# Fitting a helical minibinder to a Campylobacter two-component regulator

How do you bury an oily patch without stranding the charges around it? This site on a Campylobacter two-component regulator posed that problem, with phenylalanines and leucines lying among glutamates and arginines. An 88-residue minibinder faced it with its first two helices. The structures and binding effects described here were all computed, not measured.

Target sequence: MKKILLVSDDVEMQLNLNAALYRFNIRIVRFENLSELREDYYNGNRYIFYVIDVKTKDLANFESVKFLRDNGSLTPVMILVDKAIPALYKKIYYAKYDDFMVKPFLPEEFLFRVFRNCRILLGSKFELKNGAIYDKNSLTLHINGTSIMLGKKEGLFLEILAKNAPHVVTIQELEWSIYKDENVSSDRLRSLVRQLRAKLPFELIKTVRSIGYSLEE

Starting binder: MTREELDEAIEMAKMLQEAKKMARERMKKSKDPEEIKRARRLIEEIREFKQEIIEEAKENADPESYERFEEFLDKLFRDDDDDDRRFR

Backbone model:
């Protein structure tokens, strides 16, 4: 079941949004503030979407956007605001958010925002460990605010591992999927993996000796 | 477009159809002019985004996969009578 994190003290909003999203196997997890978000993030919990409820009287939750981006998250972030106030728009304009909504809103408006912002549901972006995100459309790996361009076959390798995580993908399956010819050769696959590993700042690819490869957890 | 990508797109399209269905029901049942206005605007936004998805599929999928995806979208939104005809 996929999860969306809501940073808000509004329990009724959590219940109403859960009712709208449950049938799509999406659940709202709620924390009241940045302190709880920070602790949860450091514990390694990850979500497909972040929704940050910012009140005009108390902008403290707005710092959640900066926290996520400073820690390398590229996960979509939507800001909810009580009221359209010019001063708040200036602060929002400079933040690295992806969307926003002014309350009150219809449940169907929220449902559409989830669809539009969640590239993972369209199969174009893959979340990896340490907050890294692979975007297959641009062949780009995003890590800690840095972008790494991949070769076409390197990107396809990561895509295959991400789609099959946490399972091991065999050498035979990788050779067939990446090279699409009848000849199985571990030498070119090993070279591909070596090239890819040289681009990575941490261990992302696990070798399972004589069997294949998987993503590191 | 792979089979898995098509399946994901189909699941996501169900969210779009549900949002559109809810917006149409809102327009019929609501007595609040602001709710009606927001629902009407949402229906337009969904139509625009559907067009964007179709164009993305044209660019990134082989012709056979694109045709299957387009047919699926037409079936999914058929209950909204003629809206899809404007984009053919």
């Amino acid at each position: 079941m996929k999860k969306i994190l809501l940073v808000s003290d509004d329990v009724e909003m959590q219940l109403n949004l859960n009712a709208a999203l449950y049938r799509f196997n999406i659940r709202i997890v709620r924390f009241e503030n940045l302190s709880e978000l920070r602790e949860d993030y450091y514990n390694g919990n990850r979500y497909i979407f972040y929704v940050i409820d910012v009140k005009t009287k108390d902008l403290a939750n707005f710092e959640s956007v900066k926290f996520l981006r400073d820690n390398g998250s590229l996960t979509p972030v939507m800001i909810l605001v009580d009221k359209a106030i010019p001063a708040l728009y200036k602060k929002i304009y400079y933040a690295k958010y992806d969307d926003f909504m002014v309350k009150p809103f219809l449940p169907e408006e929220f449902l559409f925002r989830v669809f539009r912002n969640c590239r993972i549901l369209l199969g174009s972006k893959f979340e990896l460990k340490n907050g890294a995100i692979y975007d297959k459309n641009s062949l780009t790996l995003h890590i800690n605010g840095t972008s790494i361009m991949l070769g076409k076959k390197e990107g396809l390798f990561l895509e295959i591992l991400a789609k099959n995580a946490p399972h091991v993908v065999t050498i035979q399956e990788l050779e067939w999927s990446i090279y699409k010819d009848e000849n199985v050769s571990s030498d070119r696959l090993r070279s591909l993996v070596r090239q890819l590993r040289a681009k990575l700042p941490f261990e992302l690819i696990k070798t399972v000796r004589s069997i294949g490869y998987s993503l590191e957890e | 477009m792979t089979r898995e990508e098509l399946d994901e797109a189909i699941e996501m399209a169900k969210m779009l159809q549900e949002a559109k269905k809810m917006a149409r029901e809102r327009m019929k049942k609501s007595k609040d002019p602001e709710e009606i206005k927001r629902a009407r605007r949402l229906i337009e936004e969904i139509r625009e985004f559907k067009q964007e998805i179709i164009e993305e599929a044209k660019e990134n999928a082989d012709p056979e996969s694109y045709e299957r995806f387009e047919e699926f979208l037409d079936k999914l939104f058929r209950d909204d009578d003629d809206d899809d005809r404007r984009f053919r």

Edits always refer to the binder. Each design was built on, and compared with, the best so far, called the baseline.

## E18D+E45R

E18D+E45R scored far below the starting baseline. On helix 1, the shorter D18 still touched target F24 but lost glutamate's salt bridge to target R23. On helix 2, R45 replaced a salt bridge to target R113 with a like-charge encounter. The binder also shifted, and either electrostatic change could have contributed.

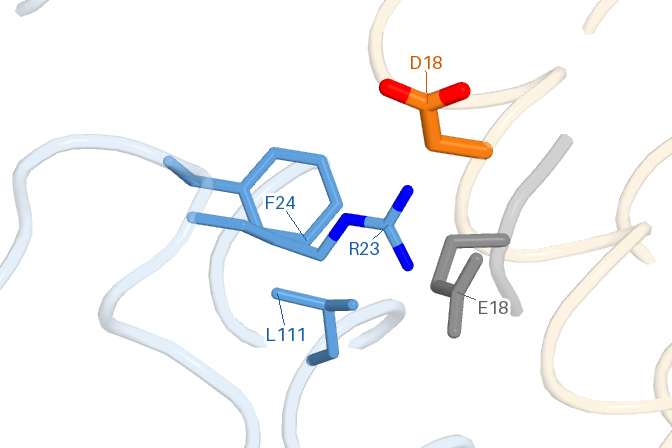
E18D beside target R23, F24 and L111, with the old side chain gray, the new one orange and target residues blue. Here and below, any dashes link polar atoms that lie close in one sampled model; a bond that most other predictions lack is treated as absent in the text.

## E8L+I46V

With E8L+I46V, the modelled interface deteriorated sharply. Leucine at position 8 only grazed the target around L122, much as glutamate had. The smaller V46 still lay against target F112, while binder L16 lost target F115. These modest contact changes did not explain so large a drop.

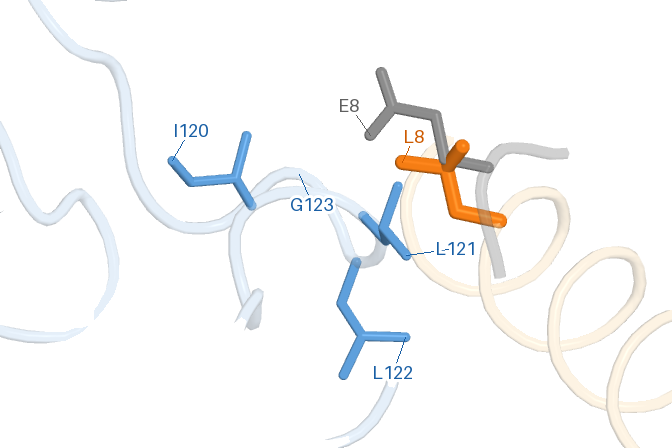
E8L near target I120, L121, L122 and G123.

## E5D+E8K+E35L

Predicted binding was reduced by E5D+E8K+E35L. D5 formed salt bridges with target K136 and K163 but approached the acidic E159. K8 met target L122 while bringing its positive charge near K163, and L35 kept the contact with target L106. The new attractions thus came with repulsions, and binder E45 lost its bridge to target R113.

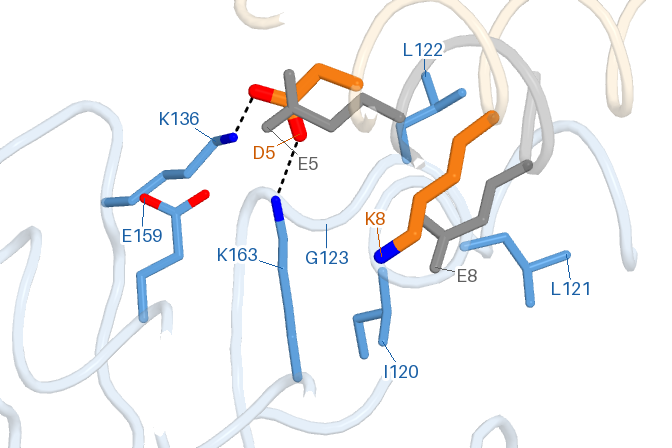
E5D and E8K with target L122, K136, E159 and K163.

## L16Q+M22F+I46Y

L16Q+M22F+I46Y scored below the baseline. L16 had rested on target F112 and F115, whereas polar Q16 found no stable partner. F22 spread onto target A20, R23 and F24, and Y46 reached target F115, but the binder moved and its E18 lost target R23. The added rings apparently could not make up for the losses.

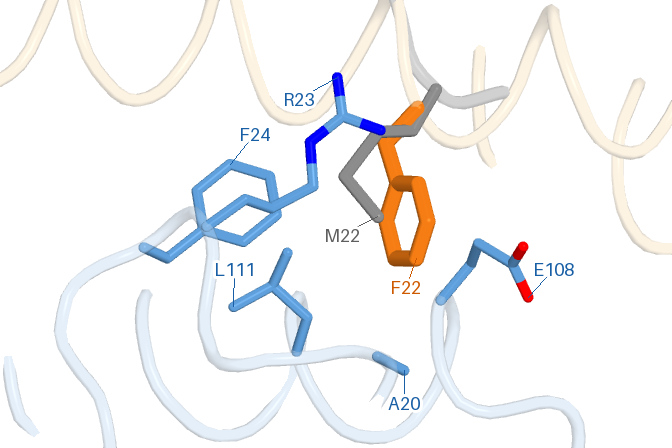
M22F among target A20, R23, F24, E108 and L111, with the old binder superposed on the new pose.

## E5A+L42Y

The predicted effect of E5A+L42Y was negative. Position 5 stayed peripheral, while Y42 kept leucine's contacts with target E108 and F112 but lost E109. The binder repositioned, gaining hydrogen bonds from its E8 to target S124 while its M12 left target F115 and its L16 left F112. Tyrosine may have been too bulky here.

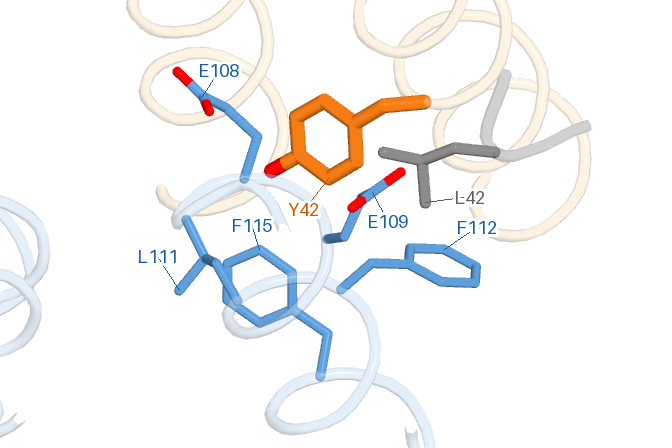
L42Y beside target E108, E109, L111, F112 and F115.

## E8F+I53Y

E8F+I53Y was predicted to diminish binding. Previously at the margin, position 8 now pressed against target F24, F115 and I120, while position 53 moved from target F115 to L121 and L122. In this altered pose, binder E18 lost target R23 and F24, so the new packing probably came at the expense of the old fit.

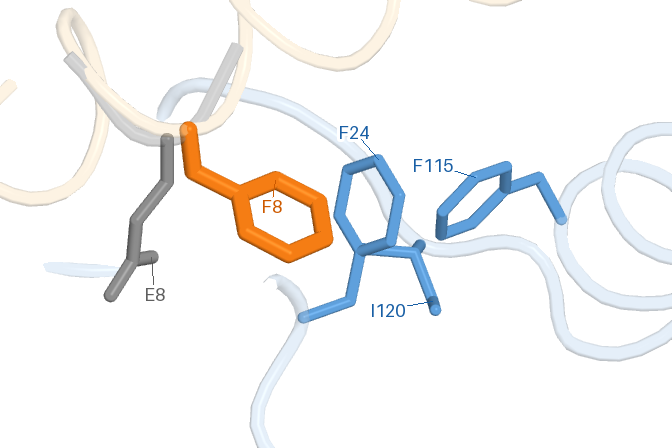
E8F with target F24, F115 and I120, with the old binder overlaid on the new pose.

## R38Q+L42Y+F49L

R38Q+L42Y+F49L scored far below the baseline, and no reliable binding arrangement emerged. The edits removed the charge pairing with target E109, enlarged the leucine beside target F112 and took away the ring lying against target F112, F115 and R116. Their separate effects could not be resolved.

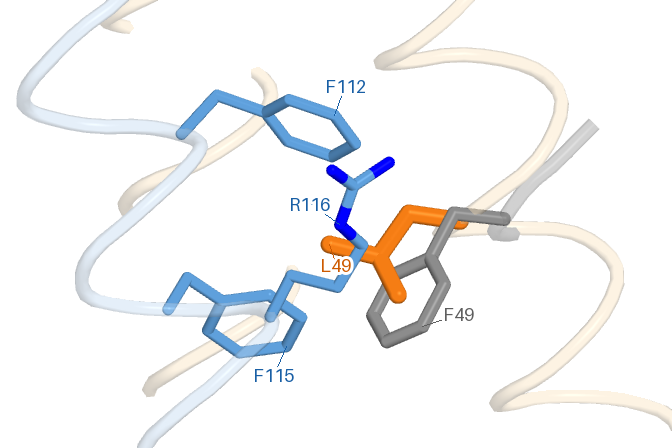
F49L near target F112, F115 and R116, with the variant placed in the earlier design's pose.

## E8D+M15N+A19V

The modelled interface improved with E8D+M15N+A19V. Alanine 19 had touched target L111, and valine extended that contact to E108 and F115. N15 gave up methionine's contacts with target I26, L111 and V114 but lay against F24 and F115. D8 settled on target L122, and binder M22 gained target R23 and F24.

A smaller residue at 15 and a larger one a helical turn away may have fitted the surface better, though no edit was isolated. The gain came despite losing the bridge from binder E45 to target R113. All three edits entered the baseline.

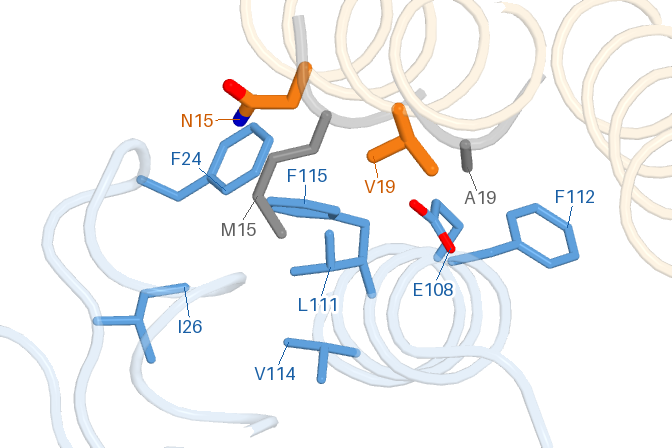
M15N and A19V against target F24, I26, E108, L111, V114 and F115.

## N15W+R26W+L42M

Predicted binding fell steeply with N15W+R26W+L42M. W15 added contacts with target L111 and F112. However, W26 had no lasting contact where arginine had lain on target L106 and paired with E108, and M42 retained only target E109. Uncovering these areas plausibly outweighed the extra aromatic packing.

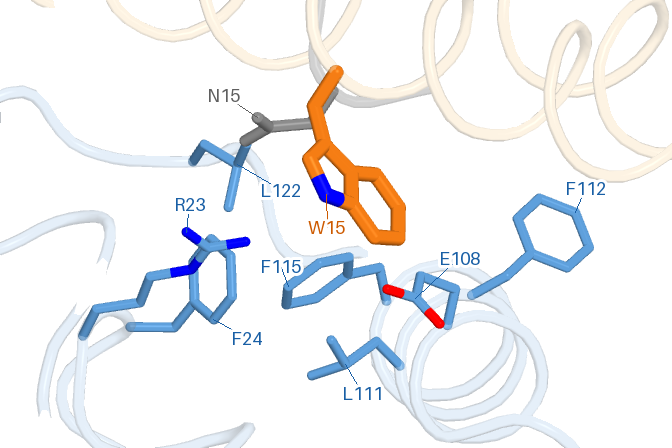
N15W among target F24, L111, F112 and F115, with the old binder aligned to the new pose.

## D8G+N15K+R38D

D8G+N15K+R38D had a strongly negative predicted effect. Glycine weakened the contact with target L122, while K15 kept target F24 and F115. R38 had hydrogen-bonded to the target's P104 backbone and paired with E109. Aspartate did neither and put a negative charge beside that glutamate, making it the likeliest cause.

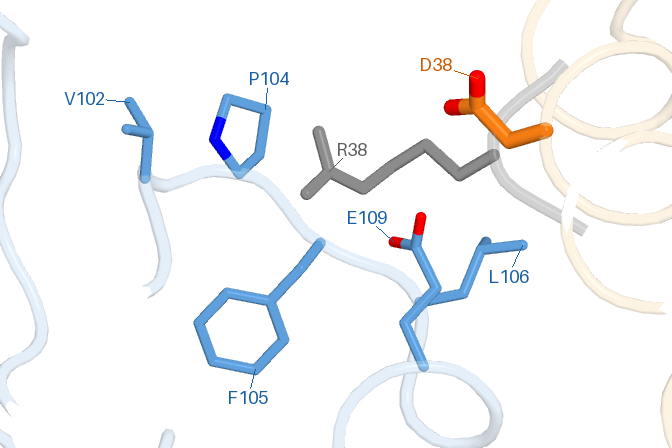
R38D near target P104, F105, L106 and E109.

## E4I+E5K

E4I+E5K left predicted binding essentially unchanged, and the baseline stayed. Both glutamates had only skimmed the target. Afterwards I4 had no consistent contact and K5 merely brushed target N137. The pose shifted and binder D8 gained a hydrogen bond to target S124, but this end of helix 1 seemed to contribute little.

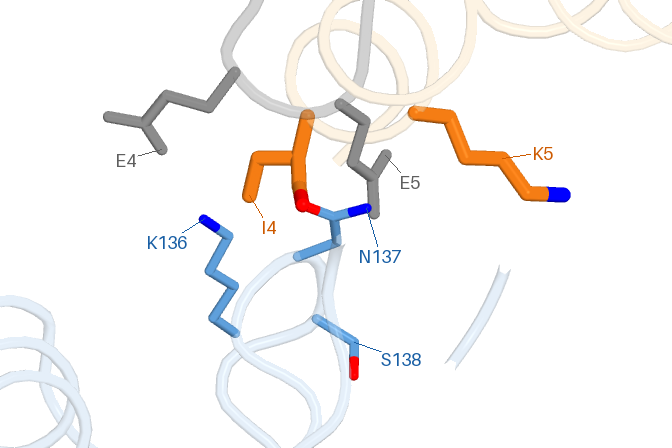
E4I and E5K near target K136, N137 and S138, with the old binder superposed on the new pose.

## A39W+L42H

A39W+L42H scored far below the baseline, with no dependable pose. A39 had sat just at the edge of target L106, and L42 against target E108, E109 and F112. A large indole next to a more polar replacement for leucine may have prevented helix 2 from seating.

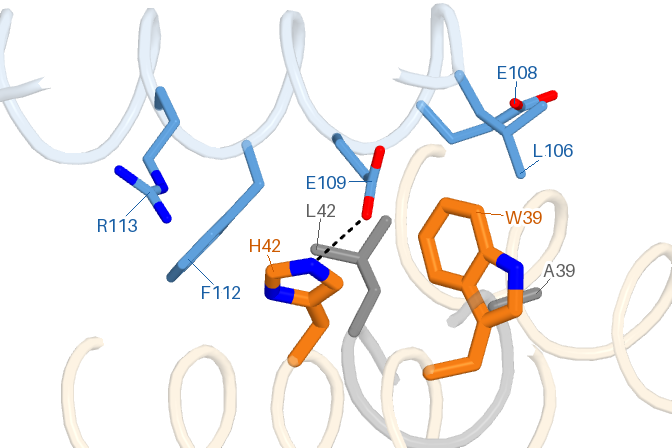
A39W and L42H with target L106, E108, E109, F112 and R113.

## A23Q+E35D

Under A23Q+E35D, the modelled interface deteriorated markedly. Binder Q23 gained a hydrogen bond to target E108, which alanine had hardly reached. Meanwhile the shorter D35 drew back from target L106, and binder R38 lost its bridge to target E109. The new bond may not have paid for disturbing this corner.

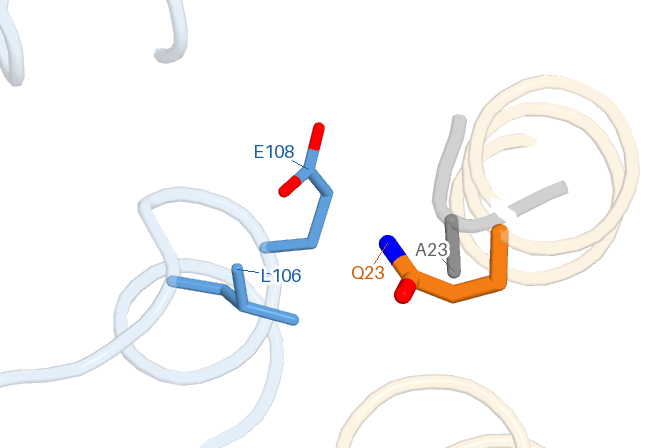
A23Q beside target L106 and E108.

## A9N+R86I

A9N+R86I was predicted to boost binding, and both edits joined the baseline. A9 had lacked a stable partner, whereas N9 hydrogen-bonded to target R119, a natural donor for an amide oxygen. Binder D8 also bonded to the backbone of target S124, and binder L16 regained target F115. Position 86, on helix 3, made no persistent contact before or after. N9 was the more obvious explanation, but was never tested alone.

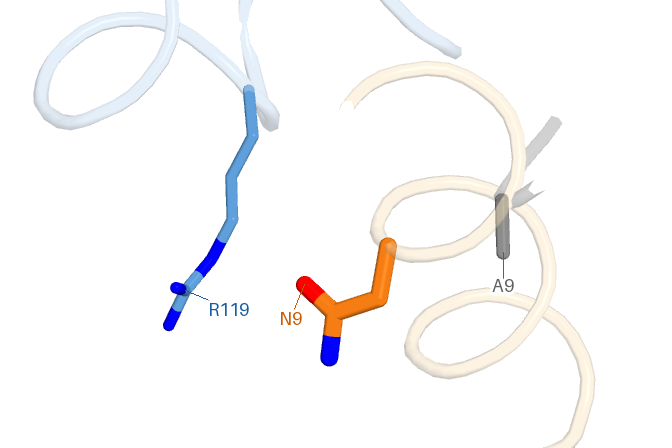
A9N next to target R119.

## D8N+R38K

D8N+R38K scored about level with the baseline and was not carried forward. N8 lost aspartate's hydrogen bonds to target S124. K38 kept the bond to the target's P104 backbone and the packing against L106 and E109, though without the salt bridge. Neither lost interaction therefore looked indispensable.

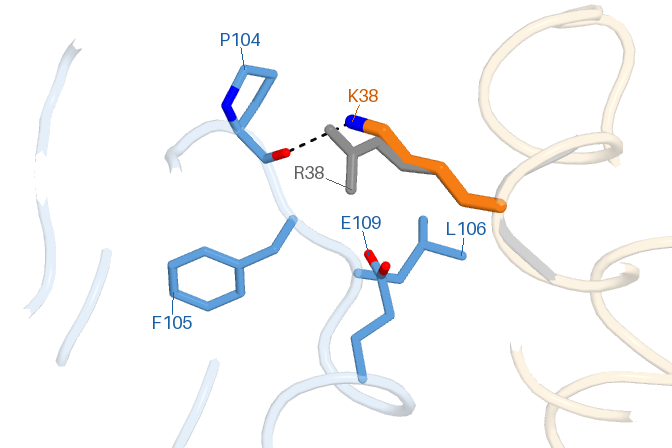
R38K with target P104, F105, L106 and E109, with the old binder overlaid on the new pose.

## D8S+V19F

D8S+V19F reduced predicted binding. S8 lost hold of target S124. F19 added target F24 and F112 while leaving E108, but binder L16 lost target F115 and binder M22 lost target R23 and F24. Since losing the S124 bonds had just been tolerated, the ring displacing its neighbors seemed the likelier problem.

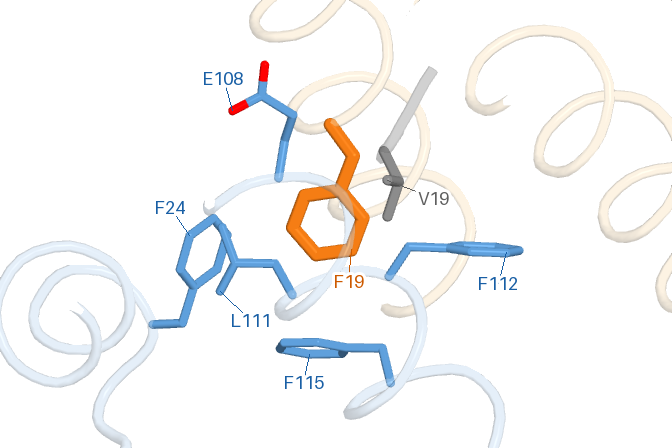
V19F among target F24, E108, L111, F112 and F115.

## N15T+L16V+E18D

N15T+L16V+E18D scored below the baseline. T15 preserved the contacts with target F24 and F115, but V16 no longer reached F115, and D18 again missed target R23. Binder N9 also lost its bond to target R119, and binder D8 its bond to the target's S124 backbone. Shortening side chains seemed to loosen helix 1.

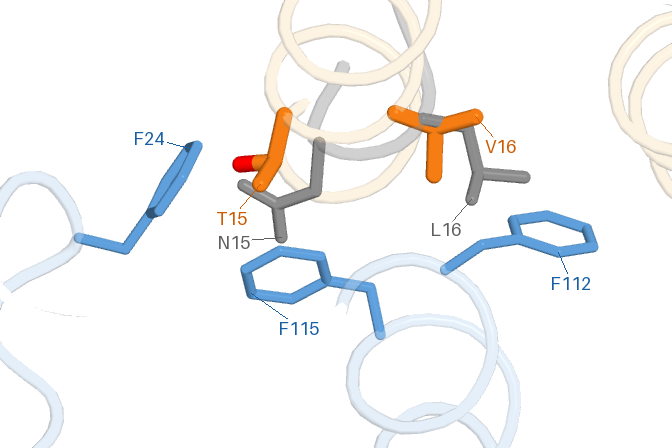
N15T and L16V against target F24, F112 and F115.

## The resulting binder

The best design carried E8D+A9N+M15N+A19V+R86I. It scored far above the start, with a confidently predicted interface.

Final sequence: MTREELDDNIEMAKNLQEVKKMARERMKKSKDPEEIKRARRLIEEIREFKQEIIEEAKENADPESYERFEEFLDKLFRDDDDDDRIFR

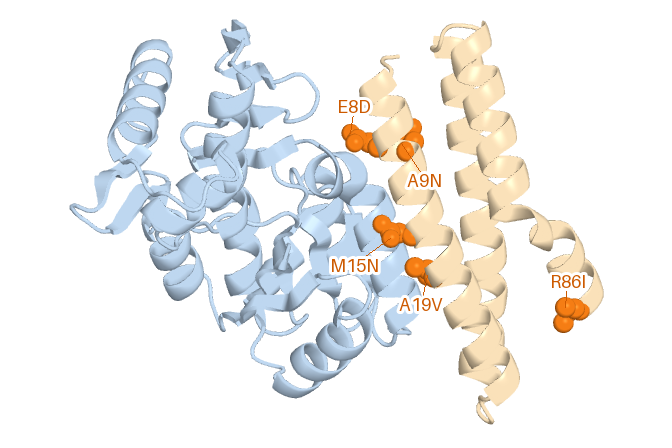
The final complex, with the target pale blue, the binder pale orange and side chains that differ from the start as orange spheres.

## What this target wants

The predictions favored moderately sized side chains over target F24, L111, F112 and F115: binder M12, N15, L16, V19 and M22 on helix 1, joined by L42, I46 and the aromatic F49 on helix 2. Around that core they favored polar partners with enough reach: E18 for target R23, R26 for target E108, arginine or lysine at 38 for the target's P104 backbone near E109, and N9 for target R119. Binder E35 rested on target L106, while positions 4 and 5 and the bonds from D8 appeared more forgiving.

Most edits came in groups, so individual preferences remain inferences. Still, the predictions argued against an acid at 38, shortening 16, 18 or 35, replacing L42, and adding large rings to the interface. Extra contacts repeatedly failed to improve predicted binding when established ones were lost.